# Designing a minibinder against DNA polymerase III subunit chi

The target is DNA polymerase III subunit chi from Betaproteobacteria.

Target sequence: MTEVAFHFNAPDKLAYACRLLRKAVMQGSRVVVTAPAELLARLDVLLWTFSQTDFVAHVRLPMRHAPQAGMVTTLALTPVVLADDASAPDVPHRQVLLNLGSDMPRGFTTYARVIEVVSLDDEDRQLARDRWKSYTAQGYAIVRHDLQLAS

Starting binder: MPLRTFRERYRLALEAMRLRGGIEEFRRRRPREFRKVYEGFRREAEREGREDDFDEVSREIIR

Backbone model:
Amino acid sequence: MTEVAFHFNAPDKLAYACRLLRKAVMQGSRVVVTAPAELLARLDVLLWTFSQTDFVAHVRLPMRHAPQAGMVTTLALTPVVLADDASAPDVPHRQVLLNLGSDMPRGFTTYARVIEVVSLDDEDRQLARDRWKSYTAQGYAIVRHDLQLAS
Amino acid sequence: MPLRTFRERYRLALEAMRLRGGIEEFRRRRPREFRKVYEGFRREAEREGREDDFDEVSREIIR
Repeated sequence: MTEVAFHFNAPDKLAYACRLLRKAVMQGSRVVVTAPAELLARLDVLLWTFSQTDFVAHVRLPMRHAPQAGMVTTLALTPVVLADDASAPDVPHRQVLLNLGSDMPRGFTTYARVIEVVSLDDEDRQLARDRWKSYTAQGYAIVRHDLQLAS
Repeated sequence: MPLRTFRERYRLALEAMRLRGGIEEFRRRRPREFRKVYEGFRREAEREGREDDFDEVSREIIR
């Protein structure tokens, strides 16, 4: 059964996502990120350059061209996937799904873990409470992580 | 978890650019991102004595 965690009180979702993804890659984890397309586009740019010491290898799906055999191998080796649709059949791995958006992530039950990220914005928090209720109504136990520890 | 080698990490970075429509297209559209990744690996190669690996992968993938 998919494990669900909420990471709440993130002051900057994209900055937090970059740090989380870097750590996950260093630990050998494979992560799919889903969010609205505009947010994924911004994350894509940031991931190329945010770390001065490590490159976070990532790909954006869907790709511009139909995949060929060499492209399929590179995709399978790429630890971070930015997916407009996390349920799409071309998504190469199903370990961790990182949701930066406000909607229930499509296809989340096919992932071993889901990480929900919630900002300090009141509307974002309300939408996250709705997702929380949906997860608990479906029988998922939720692990909480408060990112604003000093408050 | 086993770490990828320098060659594997650098190759994966360049292949990720290739997936974006090709290396030349990526360099043209995102020159700052290309330079940061390329120079980052070049500096690492110098620090770790991997210059031959850096040059070989560069020649293989970059025109």

All structures and binding outcomes here are predictions from a computed interface, not measurements.

## 1. L3P

If we introduce L3P, predicted binding holds about steady. The starting binder cannot be placed reliably on the target, and the new proline, in a loop near the binder's N-terminus, makes no lasting contact. The start remains our working design.

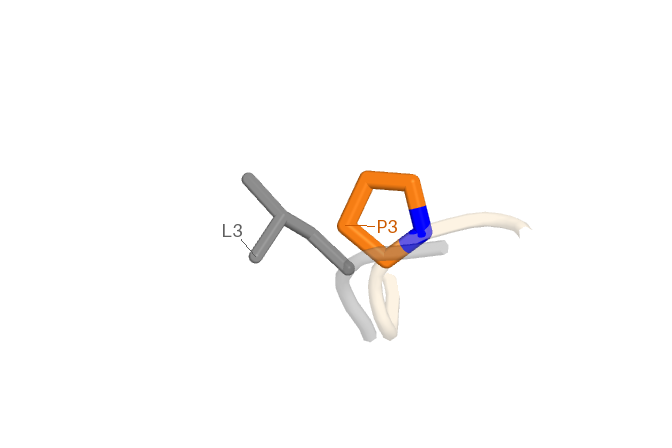
L3P, with the old side chain gray and the new one orange; target residues, blue in close-ups, are too distant to appear here. Only one of the repeated predictions is pictured each time, with dashes for its possible hydrogen bonds; the description keeps to bonds found in a majority of the models.

## 2. K36D

The computed binding call for K36D is essentially no change. Reversing this charge in the binder's third helix still leaves no well-defined complex, and Lys36 stays.

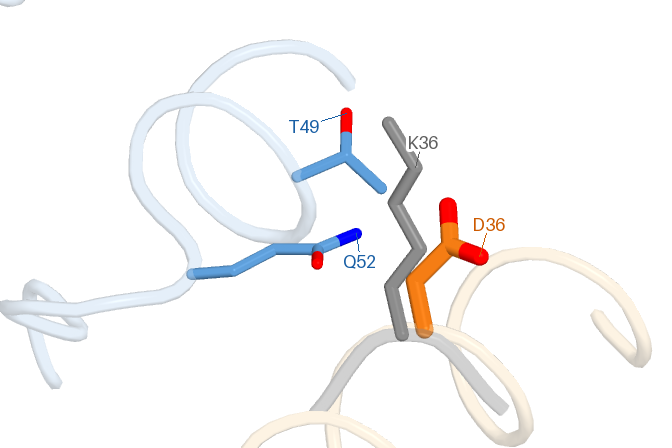
K36D beside target Thr49 and Gln52.

## 3. R29K

With R29K, predicted binding comes out about equal to the working design's. One positive side chain replaces another in the binder's second helix, and the placement remains uncertain. The change is not kept.

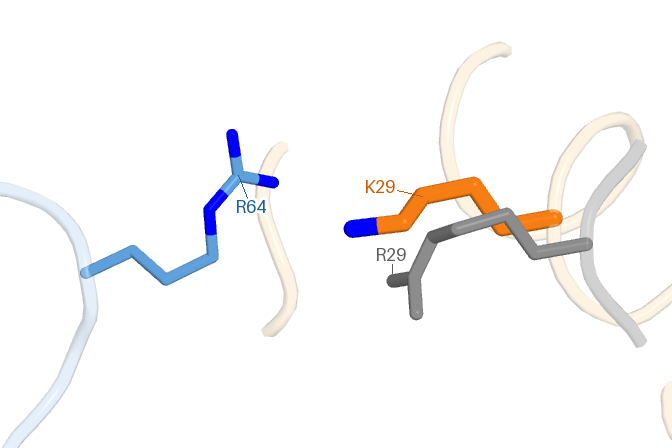
R29K beside target Arg64.

## 4. G21Y/R29W

If we introduce G21Y/R29W, we see looser predicted binding. The variant adds large aromatics to a binder loop and the second helix, but there are no dependable contacts, before or after, to explain the loss. Both changes are dropped.

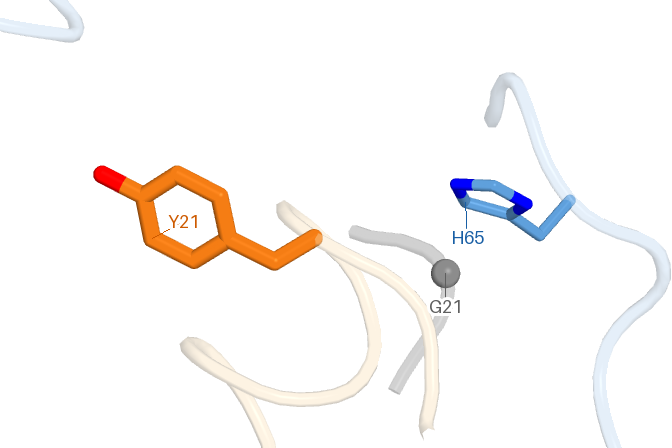
G21Y near target His65, with the old binder overlaid on the new pose.

## 5. K36V

The computed binding call for K36V is a gain. The binder now takes up a definite position, with Val36 in its third helix resting against target Thr49. Neither lysine nor aspartate achieved this, suggesting that a compact nonpolar group suits threonine's methyl group better than a charged one does. This variant becomes the working design.

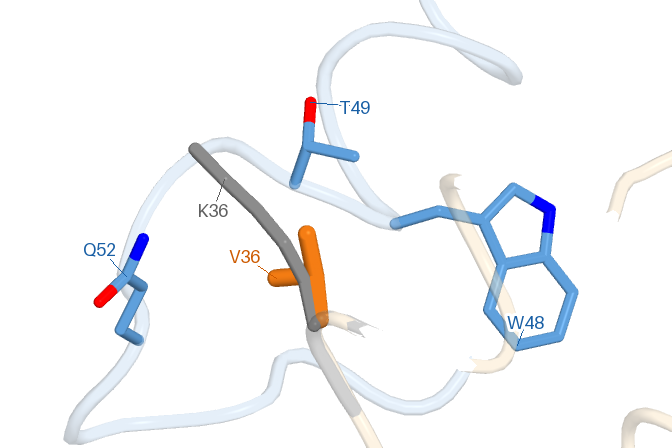
K36V with target Trp48, Thr49 and Gln52.

## 6. F26K

With F26K, predicted binding comes out far weaker than for the working design. Phe26, in the binder's second helix, lies against target Trp48; with lysine, the complex is no longer well defined. A flexible, charged chain is probably a poor substitute for a ring against the broad indole. Phe26 stays.

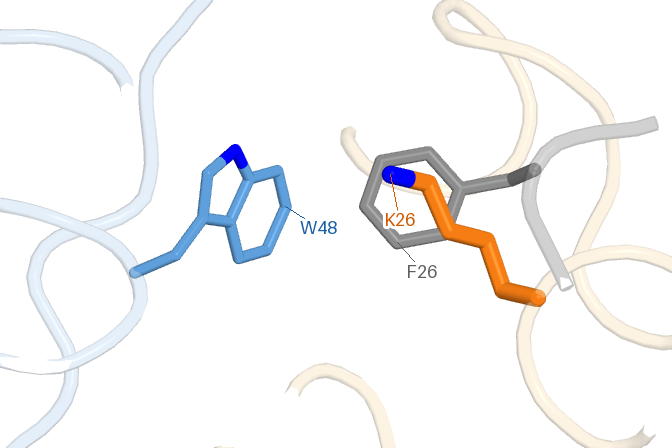
F26K beside target Trp48.

## 7. R30L

If we introduce R30L, modelled binding is much looser. Arg30, in a binder loop, forms a salt bridge with target Asp44. Leucine cannot pair with a carboxylate, which may be why the variant has no reliable placement. We keep Arg30.

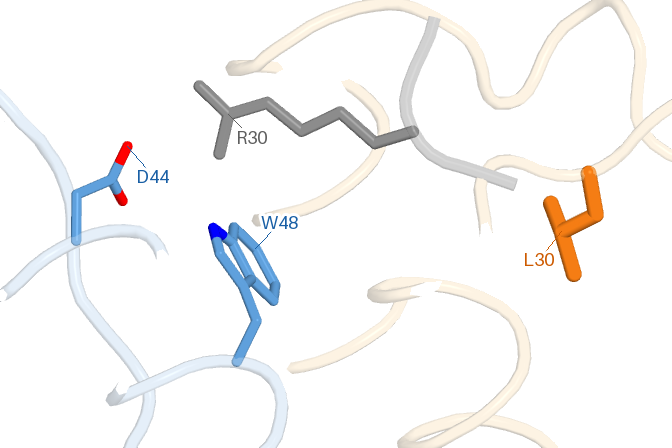
R30L with target Asp44 and Trp48, the variant overlaid on the earlier design's pose.

## 8. R20M

The computed binding call for R20M is a large loss. Arg20, in the binder's first helix, forms a salt bridge with target Asp44, leans on target Trp48 and hydrogen-bonds to the backbone of target His58. With methionine, the placement becomes uncertain. Methionine is long but lacks the charged, hydrogen-donating tip, so that tip likely matters. Arg20 stays.

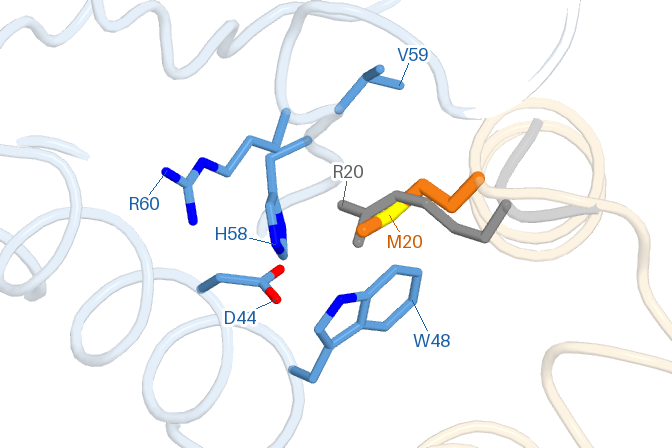
R20M among target Asp44, Trp48, His58, Val59 and Arg60.

## 9. G22D/V36R

With G22D/V36R, predicted binding comes out weaker than for the working design. Binder Gly22, in a loop, has no persistent contact, while Val36 meets target Thr49; the variant has no clear binding mode. Restoring a charge at 36 may undo valine's benefit, but replacing glycine could also strain the loop. Neither change is kept.

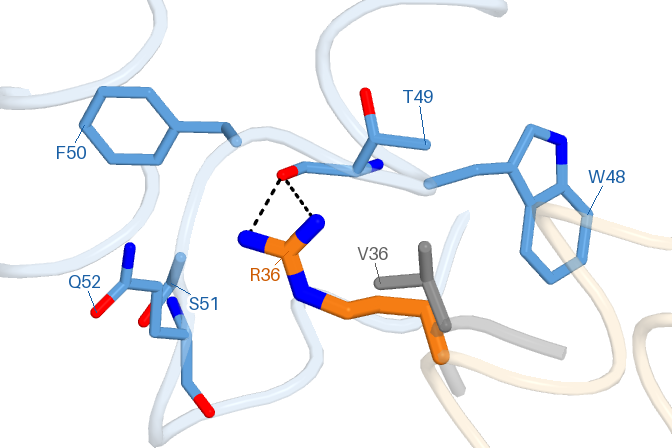
V36R beside the target stretch from Trp48 to Gln52.

## 10. R20L/F41W

If we introduce R20L/F41W, we see much looser predicted binding and no dependable placement. Leucine cannot reproduce binder Arg20's polar bonds to target Asp44 and His58. In the third helix, tryptophan may crowd the spot where binder Phe41 meets target Phe55. R20M suggests that losing arginine could suffice, so the effect of F41W remains unknown. Both are dropped.

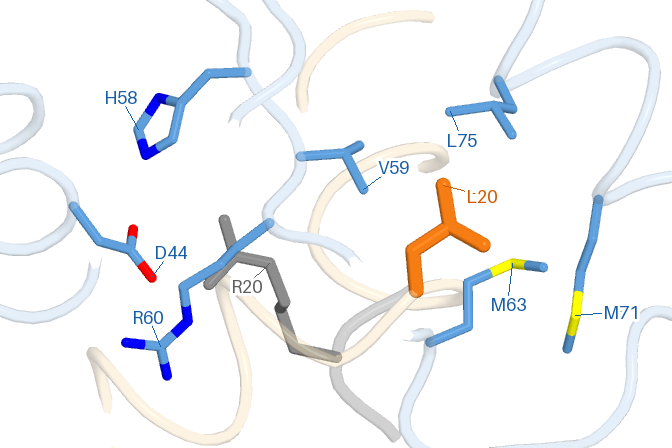
R20L with target residues including Asp44, His58, Val59 and Arg60.

## 11. L12I

The computed binding call for L12I is a loss. Leu12, in the binder's first helix, nestles against target Ala57, Leu77 and Thr78, whereas isoleucine only grazes Ala57 and Leu77. The two are isomers, so shape is the likely cause: branching nearer the backbone seems to fill this patch less well. Leu12 stays.

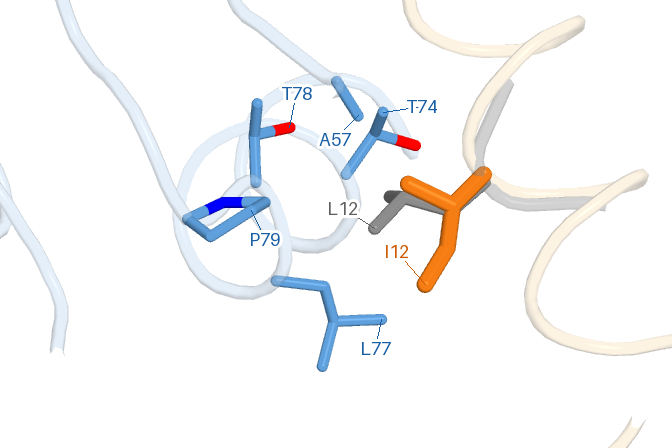
L12I with target Ala57, Thr74, Leu77, Thr78 and Pro79.

## 12. V37L

With V37L, predicted binding comes out far weaker than for the working design. Val37, in the binder's third helix, fits against target Trp48 and Phe55. Leucine is also hydrophobic, yet the binder loses its defined position, perhaps because there is no room for a longer side chain. We keep Val37.

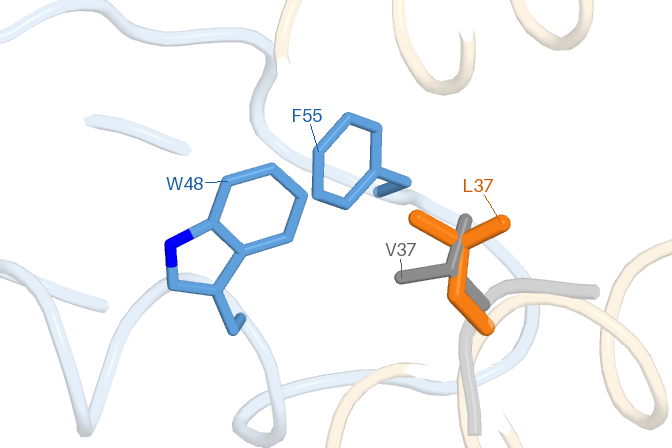
V37L beside target Trp48 and Phe55.

## 13. V37S

If we introduce V37S, modelled binding is much looser. Small, polar serine replaces the valine that meets target Trp48 and Phe55, and the complex becomes ill defined. Taken with V37L, this suggests that the site needs both valine's size and its nonpolar surface. Val37 stays.

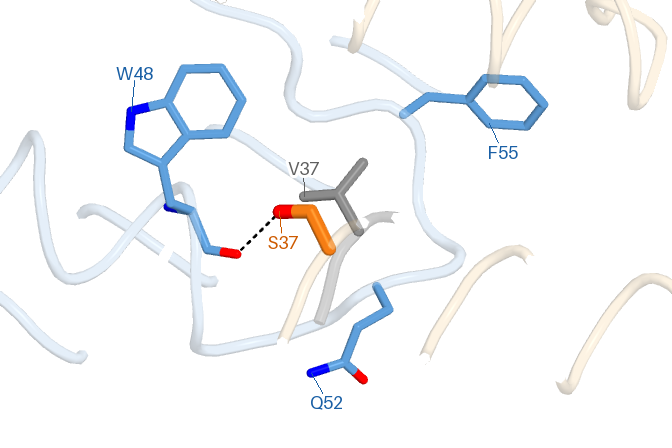
V37S with target Trp48, Gln52 and Phe55.

## 14. F26E

The computed binding call for F26E is a large loss. The binder gives up its ring against target Trp48 and cannot be placed reliably. Both charges now fare badly here, pointing to lost nonpolar packing rather than the sign of the charge. The change is discarded.

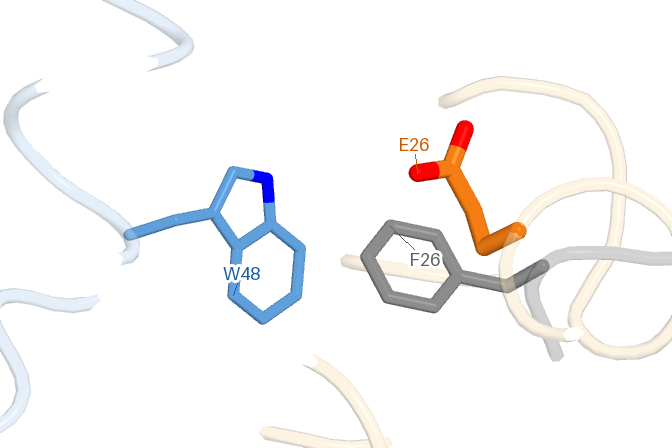
F26E beside target Trp48.

## 15. R20I/E33T

With R20I/E33T, predicted binding comes out far weaker than for the working design. The variant removes binder Arg20, with its links to target Asp44, Trp48 and His58, and binder Glu33, which lies against Trp48 from the third helix. No clear complex remains. Losing arginine is again a plausible cause, though the share of E33T cannot be separated. Neither is kept.

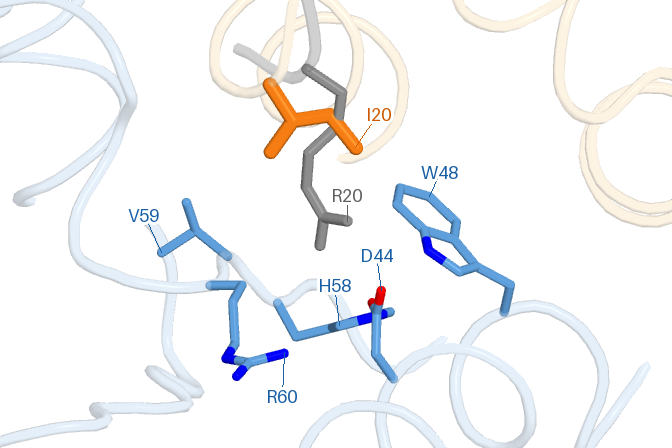
R20I with target Asp44, Trp48, His58, Val59 and Arg60, the variant overlaid on the earlier design's pose.

## 16. E44L

If we introduce E44L, we see looser predicted binding. Neither glutamate nor leucine at this position in the binder's third helix touches the target consistently. Elsewhere, binder Ala16 gains contact with target Trp48, and binder Val36 with target Gln52, so the contacts do not explain the loss. Binder Glu44 stays.

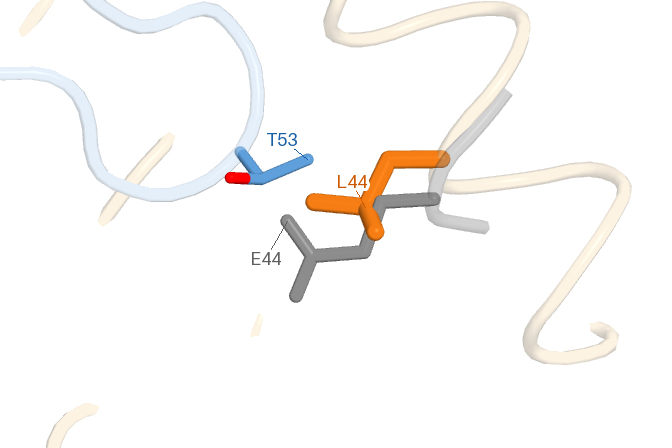
E44L near target Thr53.

## 17. M1S/L19M

The computed binding call for M1S/L19M is a gain. At the binder's N-terminus, Met1 only brushes target Gln27 and Gly28, and serine makes no lasting contact. In the first helix, binder Leu19 meets target Val59, Met63, Met71 and Thr74, of which methionine keeps Val59 and Thr74. Meanwhile, binder Ala16, Glu33 and Val36 gain contacts with target Trp48, Thr49 and Gln52, respectively.

Flexible methionine may let the helices settle more closely, but neither change is tested alone. Both enter the working design.

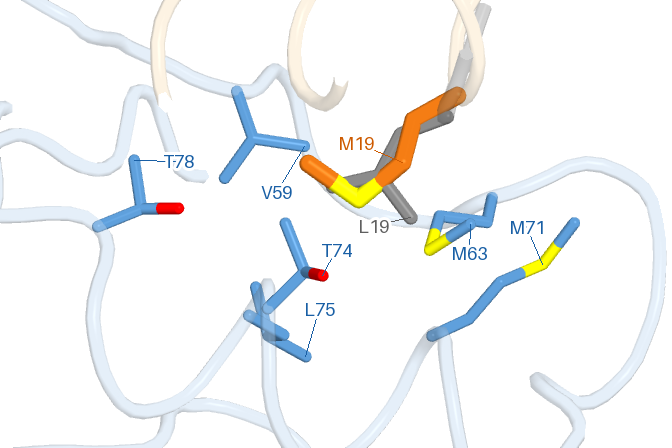
L19M among target Val59, Met63, Met71, Thr74, Leu75 and Thr78.

## 18. F26Y

With F26Y, predicted binding comes out far weaker than for the working design. Tyrosine retains the ring that meets target Trp48 and adds only a hydroxyl, yet the placement becomes uncertain. Together with lysine and glutamate, this suggests that the site tolerates polar groups poorly, although tyrosine's extra length may also matter. Phe26 stays.

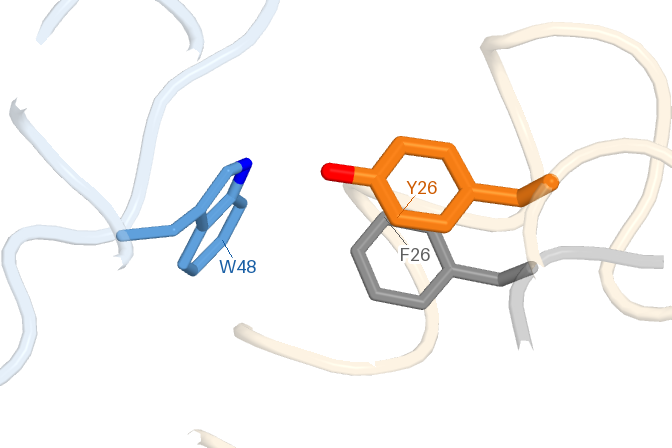
F26Y beside target Trp48.

## 19. A16L

If we introduce A16L, we see much tighter predicted binding. Ala16, in the binder's first helix, touches target Trp48; leucine instead reaches target Ala57, His58, Thr74 and Thr78, probably filling a hollow that alanine leaves empty.

Contacts of binder Glu15 with target Thr74 and binder Met19 with target Val59 are lost. Binder Arg4 also no longer sits near target Arg30, which may ease repulsion between positive charges. The change is kept.

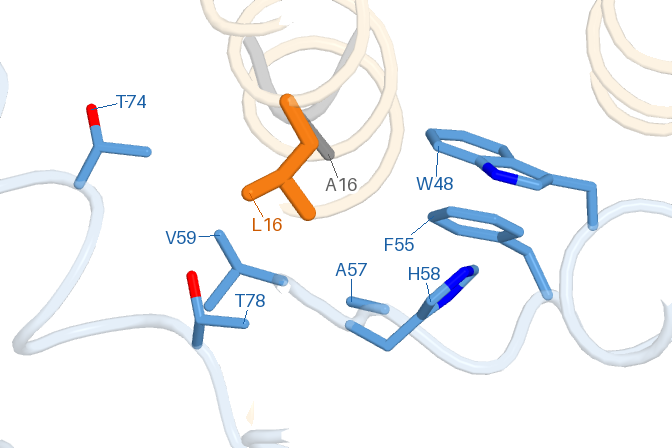
A16L among target Trp48, Phe55, Ala57, His58, Val59, Thr74 and Thr78.

## What this target wants from a binder

The best design carries M1S/A16L/L19M/K36V. It has a confidently modelled interface and is predicted to bind far better than the start.

Final binder: SPLRTFRERYRLALELMRMRGGIEEFRRRRPREFRVVYEGFRREAEREGREDDFDEVSREIIR

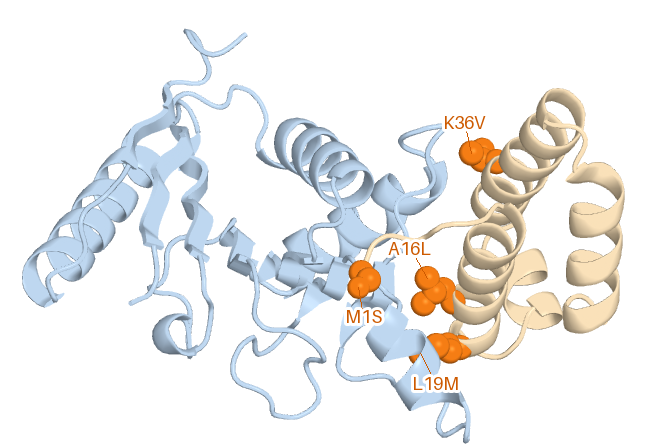
The final complex, with the target pale blue, the binder pale orange and side chains that differ from the start as orange spheres.

The predictions favor closely fitted nonpolar side chains around target Trp48 and Phe55, especially phenylalanine at binder position 26 and valine at 37. Binder Ala13, Met17, Glu33 and Phe41 also touch this aromatic pair, though none is tested alone. Next to it, target Thr49 is best served by valine among the residues tried at binder position 36.

On the target patch around Ala57, Thr74 and Leu77, the predictions favor leucines at binder positions 12 and 16, with Met19 alongside. For target Asp44, they favor salt bridges from arginines at both binder positions 20 and 30.

The binder changes they disfavor are replacing those arginines with nonpolar residues, putting a charge at 26 or 36, and introducing a hydroxyl at 26 or 37. Shape appears to count as much as chemistry, since even isoleucine at 12 or leucine at 37 weakens predicted binding.